User: What surface of FAD synthetase 1, chloroplastic (RIBF1), from Arabidopsis thaliana does this 81-residue minibinder cover?

Target: AEGLSPVAGGIVALGKFDALHIGHRELAIQAARIGTPYLLSFVGLAEVLGWKPRAPIVAKCDRKRVLSSWASYCGNIAPVEFEIEFASVRHLNPQQFVEKLSRELRVCGVVAGENYRFGYRASGDASELVRLCKDFGISAYIINSVMDKNQVSVNTEEEDSKSKERGQVSSTRVRHALAAGDVRYVTELLGRPHRVISRTRTQDLTSKRGRISLQTSSLLNLPPGNGVYKACSLIVGDKHPISCKVIVDTSNLYIETEEERFHNSDESQEFQLLGIEFG

Starting binder: SPELRDLVQEYMELAEELRKLAKETGDELLKQAAEKISEAIDLLTRAYEIDGGDWELWDLVFEAMQLLDEAKRLIEQAVKT

Predicted starting complex, target first:
Amino acid sequence: AEGLSPVAGGIVALGKFDALHIGHRELAIQAARIGTPYLLSFVGLAEVLGWKPRAPIVAKCDRKRVLSSWASYCGNIAPVEFEIEFASVRHLNPQQFVEKLSRELRVCGVVAGENYRFGYRASGDASELVRLCKDFGISAYIINSVMDKNQVSVNTEEEDSKSKERGQVSSTRVRHALAAGDVRYVTELLGRPHRVISRTRTQDLTSKRGRISLQTSSLLNLPPGNGVYKACSLIVGDKHPISCKVIVDTSNLYIETEEERFHNSDESQEFQLLGIEFG
Amino acid sequence: SPELRDLVQEYMELAEELRKLAKETGDELLKQAAEKISEAIDLLTRAYEIDGGDWELWDLVFEAMQLLDEAKRLIEQAVKT
Repeated sequence: AEGLSPVAGGIVALGKFDALHIGHRELAIQAARIGTPYLLSFVGLAEVLGWKPRAPIVAKCDRKRVLSSWASYCGNIAPVEFEIEFASVRHLNPQQFVEKLSRELRVCGVVAGENYRFGYRASGDASELVRLCKDFGISAYIINSVMDKNQVSVNTEEEDSKSKERGQVSSTRVRHALAAGDVRYVTELLGRPHRVISRTRTQDLTSKRGRISLQTSSLLNLPPGNGVYKACSLIVGDKHPISCKVIVDTSNLYIETEEERFHNSDESQEFQLLGIEFG
Repeated sequence: SPELRDLVQEYMELAEELRKLAKETGDELLKQAAEKISEAIDLLTRAYEIDGGDWELWDLVFEAMQLLDEAKRLIEQAVKT
């Protein structure tokens, strides 16, 4: 008799939760309407493939803050993220995966988007998820995609931007909007301002005439494209956010503010986490 | 370890070199290898852009790797002849 899994009795949202965008939030909201909401994330795919993972859209250390902010949408219950090593499930067919959800993880239900694919060779789809869940005695709820009501094209062709079909909110759209430096659009897709986290040497936090210079290599997640961003906030620890201008180029990120002593850090620590909100 | 985008770029360059060599020599095996690499590039590009889950990414990459293995065998065969 093994102990209960961390998600036992819960309603698990299935998907790839890299951006935690408004479409992901909707899955969590629907899970919360049914029971205790969880997000089931896979980790370690890049390592299985032997390549360097892409820069994440949301820094790992910032994910809990984002999920906590969803509590107001989720009946005052912030969804909890549960991680599974992809290597441990990559070989399972759809039935075996649903069996794992039911018998090993002991979830009560699942929530997935209409385009969800799972199991070996991505052979399972949303309708198969519903069927298999019924067979294993867990509830399954398929949620319609959240559509981007403003601009939905991800390619540069004008004909595609005039298409009658509208695209869904997606991590790909978030990445493209970030690359274009369109931080207002990123905010719409995410339902929050984009926050970039830097693991910054304490010595680099010294403002020189109102400017901090950081290397982009110190960033823990994807910054917006090269450009000047005038309406940003600098977050240092639990302190009040500081208004700033941010200049992003290929190698460096410059933060300009009127505050000269905004890093009141413990000088004994070599590194600190610095948050930069765009917009 | 290289990023996926860098790998795609490297394979694009290889496919172009193979096409050039195939045209210059008339070597059908090199032409076939370039076609396999081009198909793998298409799959890897889709994997980079796909918004699906890890299972979909894995599937696309697995198929691309099989195509690259086939291209490698074709190139090796062409060198022996």

Expert: It covers a hydrophobic patch that includes target F42, L45, L49, W51 and F86, bordered by the basic residues K16, K52, R54, R90, R117 and R121. The binder's third helix lies over the patch, its N-terminus meets target W51 and K52, and the loop before the third helix reaches target S171 and T172. All structures and binding effects here, however plausible, are computed rather than measured.

User: Take the best design so far as the reference for each variant. What does W58M do?

Expert: Binder W58, in the third helix, touches target L45, V48, L49, F86 and R90. The change is predicted to be advantageous, and this variant becomes the reference. Methionine still reaches target L49, F86 and R90, while binder W55 gains a hydrogen bond to the R90 backbone. A slimmer, flexible side chain may let the helix settle more comfortably.

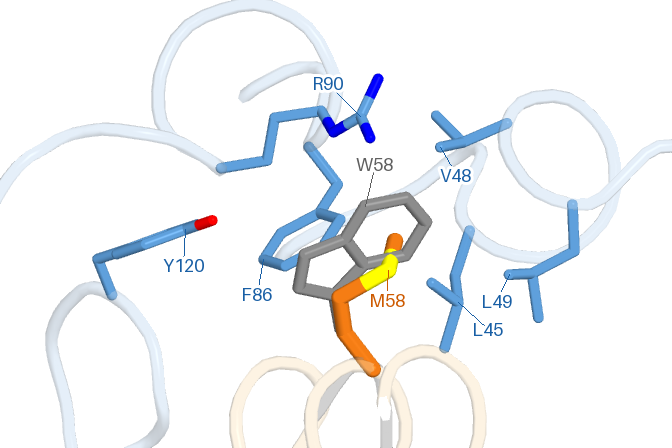
W58M near target L49, F86 and R90, with the old side chain gray, the new one orange and target residues blue. The close-ups each come from a single predicted structure, whose polar contacts are dashed; the text goes by what most predictions agree on, which may be fewer bonds.

User: What about R5Y with M58L?

Expert: Binder R5, in the first helix, has no lasting target contact, while M58 meets target L49, F86 and R90. The pair is predicted to be tolerated, with no gain, so the reference stays. Y5 makes no lasting contact either, and leucine trades target L49 for V48, plausibly one hydrophobic contact standing in for another.

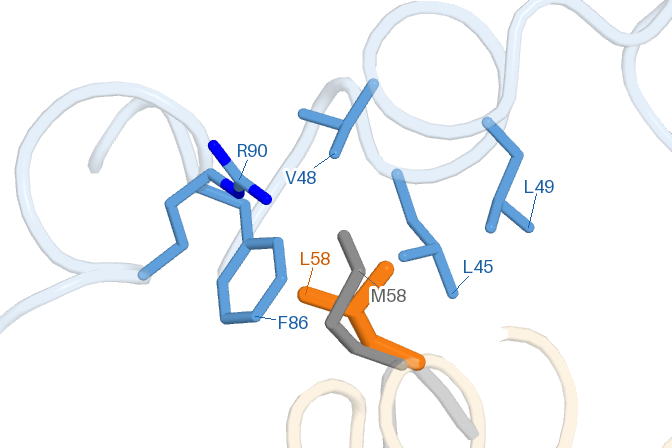
M58L among target V48, L49, F86 and R90.

User: And F62Y?

Expert: Binder F62, in the third helix, rests against target R121. Predicted affinity is about the same, and the change is not kept. Tyrosine rests against that arginine too, suggesting that its hydroxyl adds little.

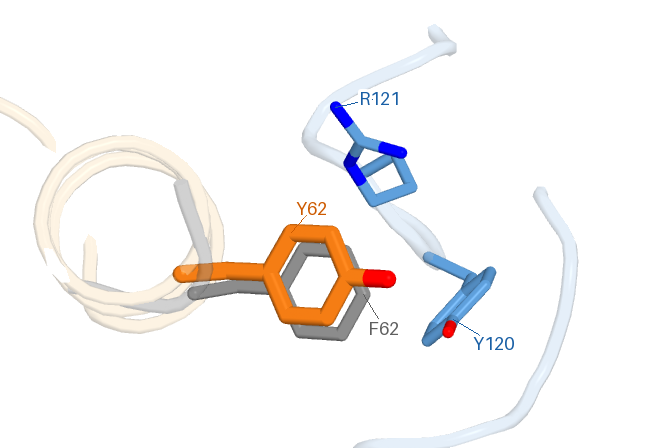
F62Y beside target Y120 and R121.

User: How does M58L fare with M65E?

Expert: Binder M58 touches target L49, F86 and R90, while M65, farther along the helix, has no regular target partner. The variant scores level with the reference and is set aside. Leucine keeps those contacts and adds target V48, while E65 only grazes target L49 and W51. Binder P2 and Y48 lose backbone hydrogen bonds to the target, perhaps offsetting any gain.

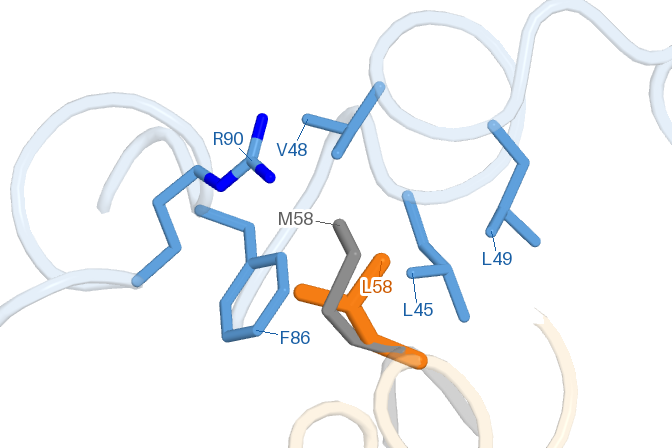
M58L with target V48, L49, F86 and R90.

User: What happens with S1K?

Expert: Binder S1, at the N-terminus, lies against target W51. Lysine is predicted to be slightly helpful and joins the reference. It touches target G50 as well as W51, so its greater length may cover a little more of that loop.

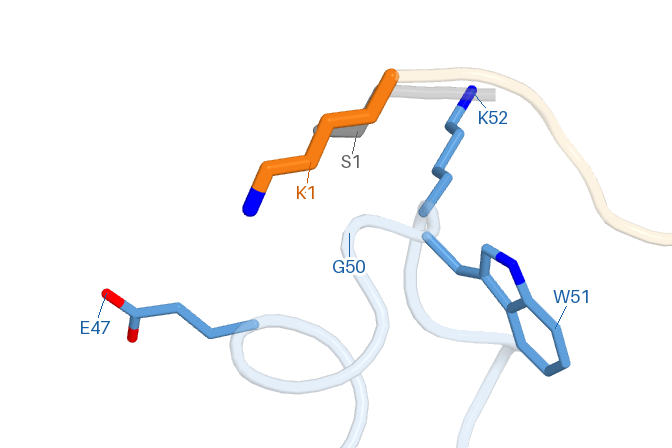
S1K beside target G50, W51 and K52.

User: What about K1S, T45W and M58L together?

Expert: Binder K1 touches target G50 and W51, T45 in the second helix has no lasting contact, and M58 now meets target L45, V48, L49 and F86. The combination is disfavored by the calculation and dropped. Serine lies against target R54, W45 finds no partner, and leucine exchanges target L45 for R90. Binder P2 and Y48 lose backbone hydrogen bonds, and binder E56 approaches the like charge of target E165. These shifts could explain the loss, but no single change can be blamed.

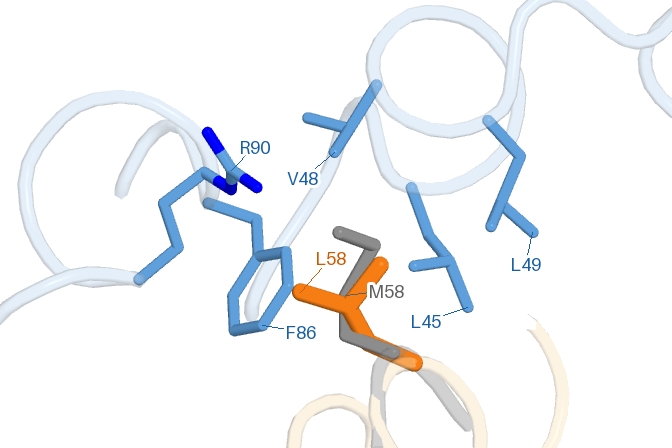
M58L near target L45, V48, L49, F86 and R90.

User: And K1S, R5L and M58L?

Expert: Binder K1 and M58 start with those same contacts, and R5 has none that persist. The variant scores slightly below the reference, which stands. Serine hydrogen-bonds to the target K52 backbone and touches R54, L5 has no partner, and L58 reaches only target F86 and R90. Thinner hydrophobic coverage may contribute, as may a lost salt bridge between binder E3 and target K52.

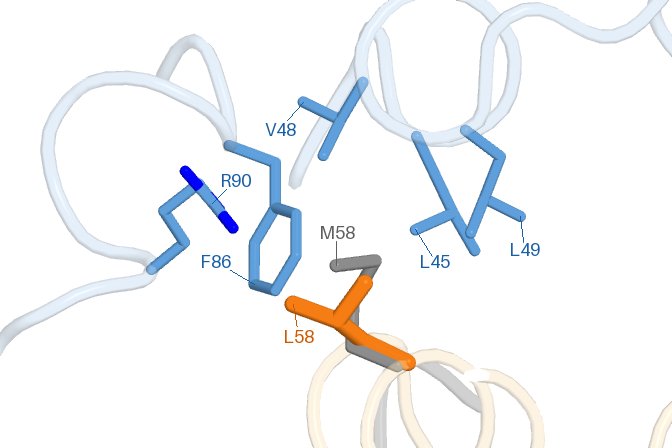
M58L alongside target L45, L49, F86 and R90.

User: What do G53T and Q66E do?

Expert: Binder G53, in the loop before the third helix, just brushes target K16, and Q66 within that helix has no lasting contact. The pair is favored by the calculation, and both are carried forward. Threonine sits against target Y116 and hydrogen-bonds to the R117 backbone, while binder W55 gains a bond to the target V89 backbone. E66 has no regular partner. Better anchoring of the loop is a likely explanation, though this variant does not separate the two changes.

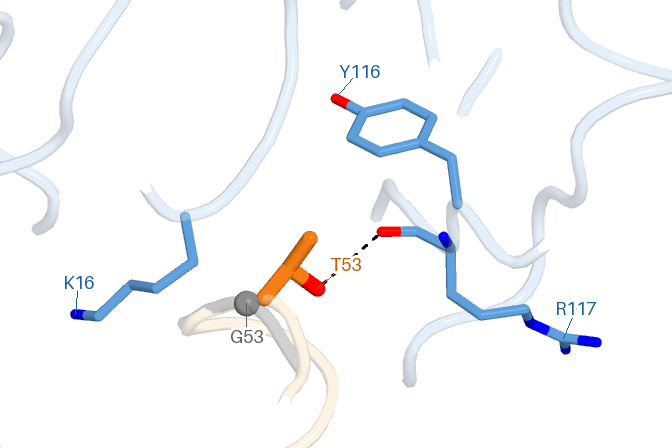
G53T near target K16, Y116 and R117.

User: How about L44M?

Expert: Binder L44, in the second helix, only grazes target W51. The change is predicted to be harmless, without benefit, and is not adopted. Methionine also just skims W51, so the position may be too peripheral for this swap to matter.

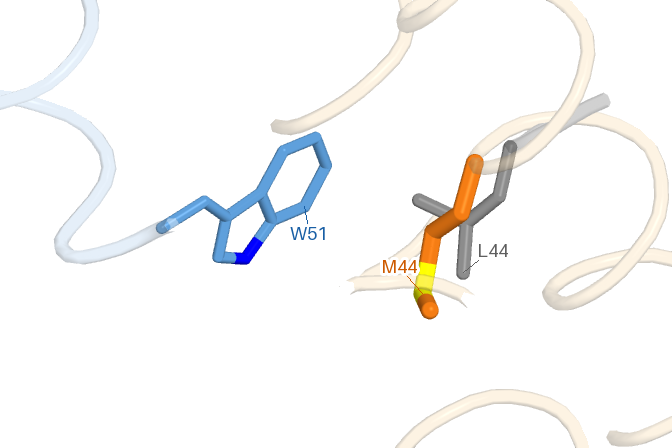
L44M beside target W51.

User: What about M12K, K36L and L57I?

Expert: Binder M12 and K36, in the first and second helices, make no lasting target contact, while L57 in the third touches target L45. Predicted affinity is essentially unchanged, as is the reference. K12 and L36 remain without partners. Isoleucine keeps target L45 and adds K16, apparently doing much the same job as leucine.

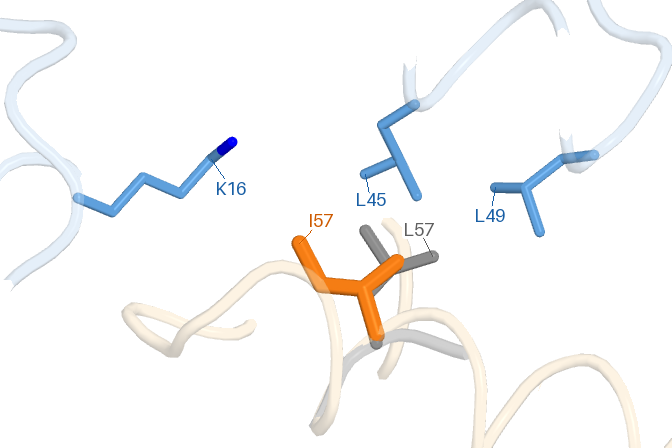
L57I near target K16, L45 and L49.

User: And D6E with G52N?

Expert: Binder D6, in the first helix, has no regular target partner, and G52 in the loop lightly brushes target K16. The pair is predicted to be damaging and is discarded. E6 gains no contact, while N52 forms a backbone-to-backbone hydrogen bond with target K16. However, binder D51 loses its bond to the target S171 backbone and nears the negative charge of target D18. Replacing a flexible glycine may distort the loop.

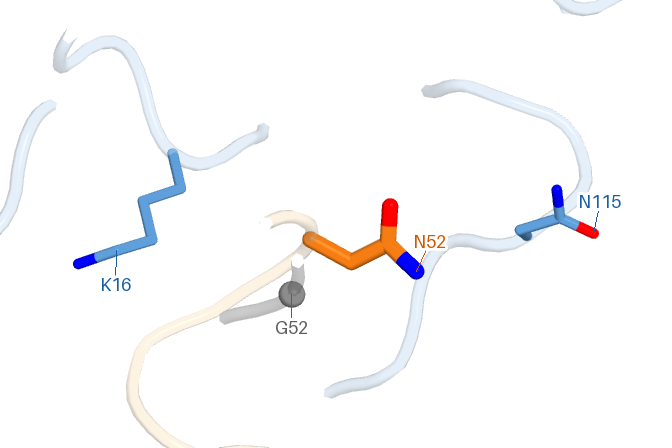
G52N beside target K16 and N115.

User: What happens with K1S, T53G and M58L?

Expert: Here binder K1 touches target G50, W51 and K52, T53 engages target Y116 and R117, and M58 covers target L45, V48, L49 and F86. Predicted affinity is lower, so the reference holds. Serine keeps only W51, glycine merely skims target K16, and leucine meets target F86 and R90. Binder W55 also loses its bond to target V89. The result fits an anchoring role for T53, but any of the three changes could contribute.

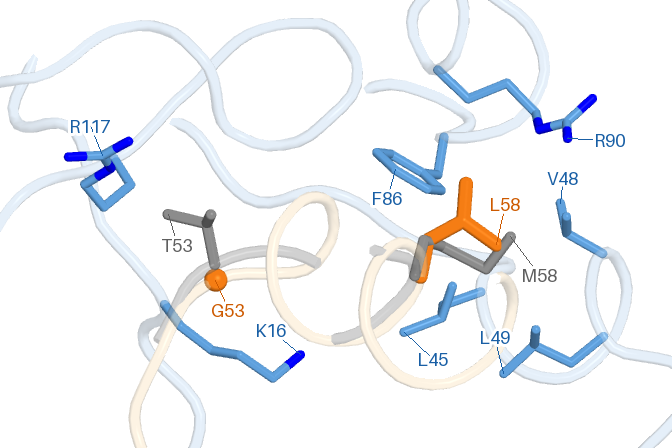
M58L and T53G with target K16, L49, F86, R90 and R117.

User: What does M58L do alone?

Expert: Binder M58 spans target L45, V48, L49 and F86. Leucine is predicted to be slightly harmful and is not kept. It retains only F86, suggesting that in this setting a shorter, branched side chain covers the patch less well.

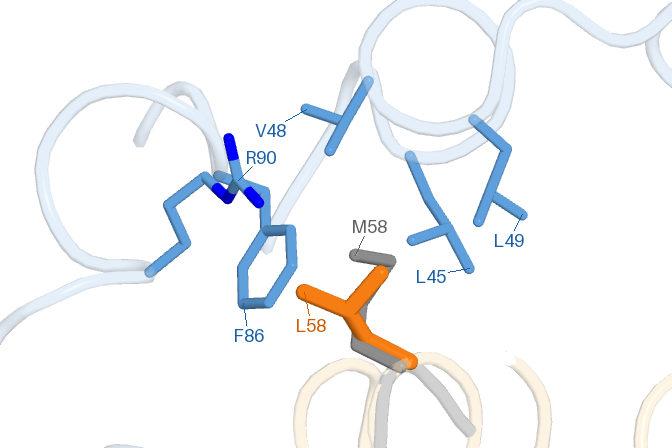
M58L among target L45, V48, L49 and F86.

User: And F62M?

Expert: Binder F62 leans on target R121. The variant scores slightly above the reference and replaces it. Methionine touches both target Y120 and R121, and binder E66 now forms a salt bridge with R121. A flexible chain may follow this loop more closely than the ring and leave the arginine freer to pair.

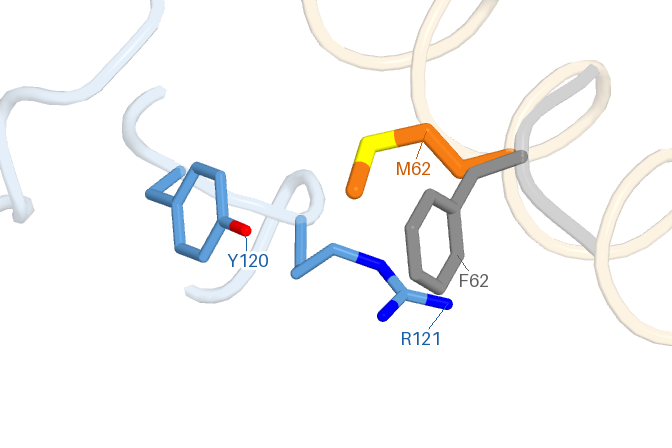
F62M next to target Y120 and R121.

User: How does M58L fare with M62 in place?

Expert: Binder M58 now touches target V48, L49 and F86. Leucine is predicted to be tolerated, with no advantage, so methionine stays. Leucine meets target F86 and R90, while binder L57 picks up target L49. That neighbor may compensate, and methionine's edge appears small and dependent on context.

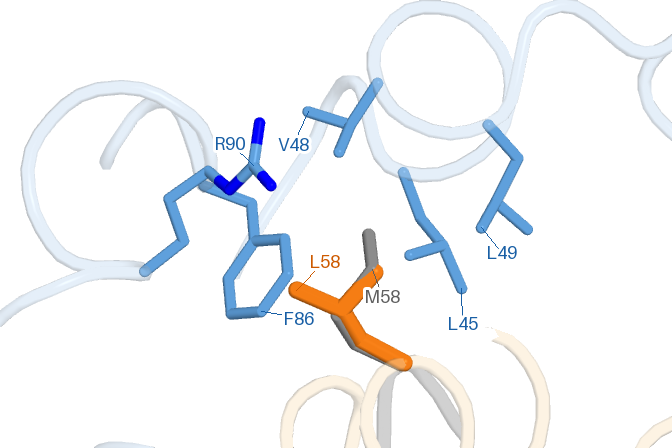
M58L near target V48, L49, F86 and R90.

User: What about M62Y?

Expert: Binder M62 lies along target Y120 and R121. The variant scores about even with the reference and is not adopted. Tyrosine keeps both contacts and hydrogen-bonds to target R90, but binder D51 loses its bonds to target T172. The gain and loss may cancel.

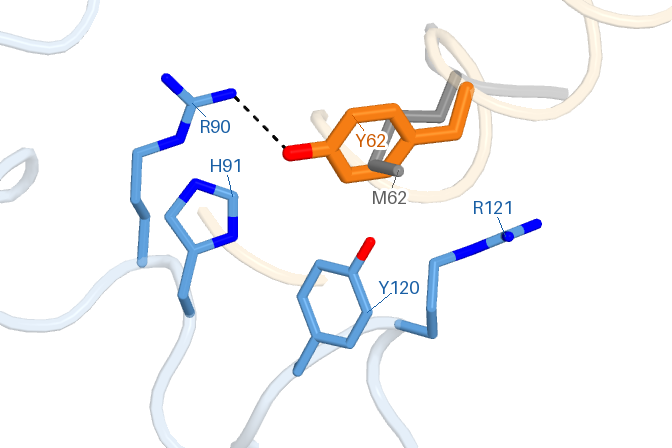
M62Y with target R90, Y120 and R121.

User: And K1R?

Expert: In this reference, binder K1 touches target W51. Arginine is predicted to be neutral, so lysine remains. It forms a salt bridge with target E47, touches G50 and W51, and bonds to the W51 backbone. Binder D51 and W55 lose hydrogen bonds elsewhere, however, and new contacts at a potentially mobile chain end may be worth little.

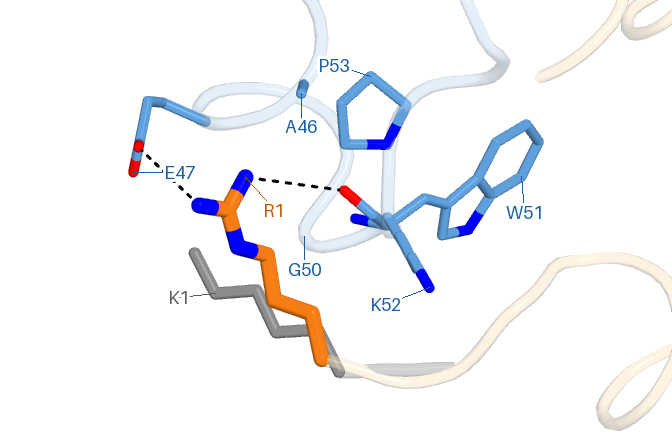
K1R beside target E47, G50 and W51.

User: What do K36L and L57I do as a pair?

Expert: Binder K36 has no lasting target contact, and L57 rests against target L45. The pair is predicted to be harmless but no improvement, and is left out. L36 has no partner, while isoleucine again reaches target K16 and L45. Either branched hydrophobic residue seems to suit position 57.

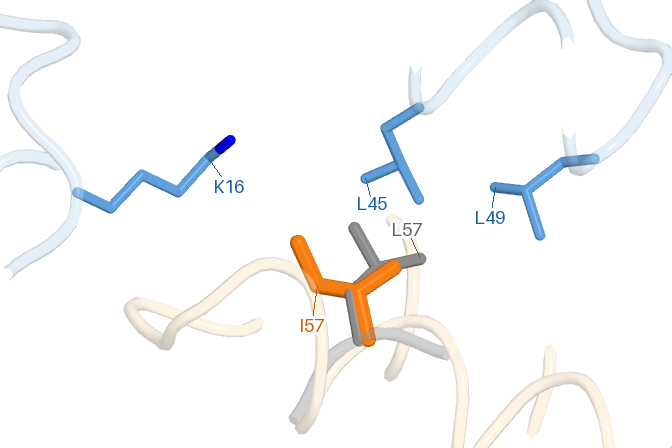
L57I alongside target K16, L45 and L49.

User: How about D6E alone?

Expert: Binder D6 makes no persistent contact with the target. Predicted affinity is about the same, and the reference stands. Glutamate makes none either. This points to G52N as the likelier source of the loss when the two are combined.

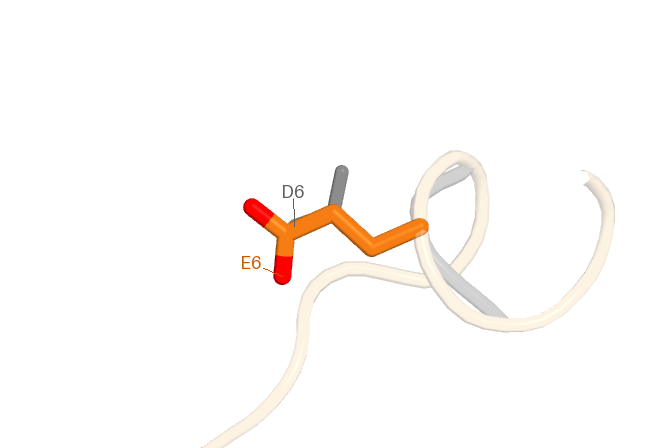
D6E, with no target residue close enough to be drawn.

User: Which design comes out best, and what does this target want from a binder?

Expert: The best design carries S1K, G53T, W58M, F62M and Q66E. It scores far above the starting binder, although its predicted interface is only moderately confident.

Final binder: KPELRDLVQEYMELAEELRKLAKETGDELLKQAAEKISEAIDLLTRAYEIDGTDWELMDLVMEAMELLDEAKRLIEQAVKT

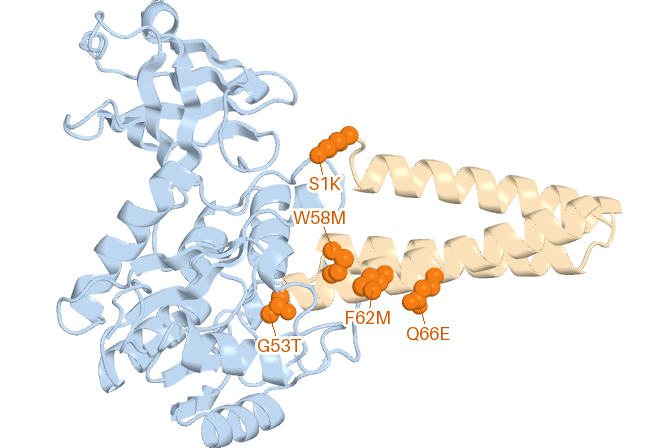
The whole final complex, with the target pale blue, the binder pale orange and side chains that differ from the start as orange spheres.

The predictions favor a hydrophobic face on the third helix, edged with acidic residues. Binder W55 nestles among target F42, F86, V89, F97 and F118, while binder D54 and D59 pair with target K16 and R121. These positions are never varied, so their roles rest on modelled contacts alone. At binder position 58, methionine is favored over bulky tryptophan, with leucine level or slightly behind. Position 57 accepts leucine or isoleucine, and position 62 slightly favors methionine over phenylalanine, with tyrosine not clearly different from either.

Around that core, the predictions favor binder T53, which bonds to the target R117 backbone, together with E66, which can reach target R121. A long basic residue at position 1, beside target W51, offers a small predicted benefit.

They suggest keeping glycine at binder position 52, and avoiding combinations that shorten residues 1 and 58 together, whether or not T53 is also removed. Changes away from the interface show no clear benefit of their own, and an added hydrogen bond or salt bridge need not raise predicted affinity when others are lost elsewhere.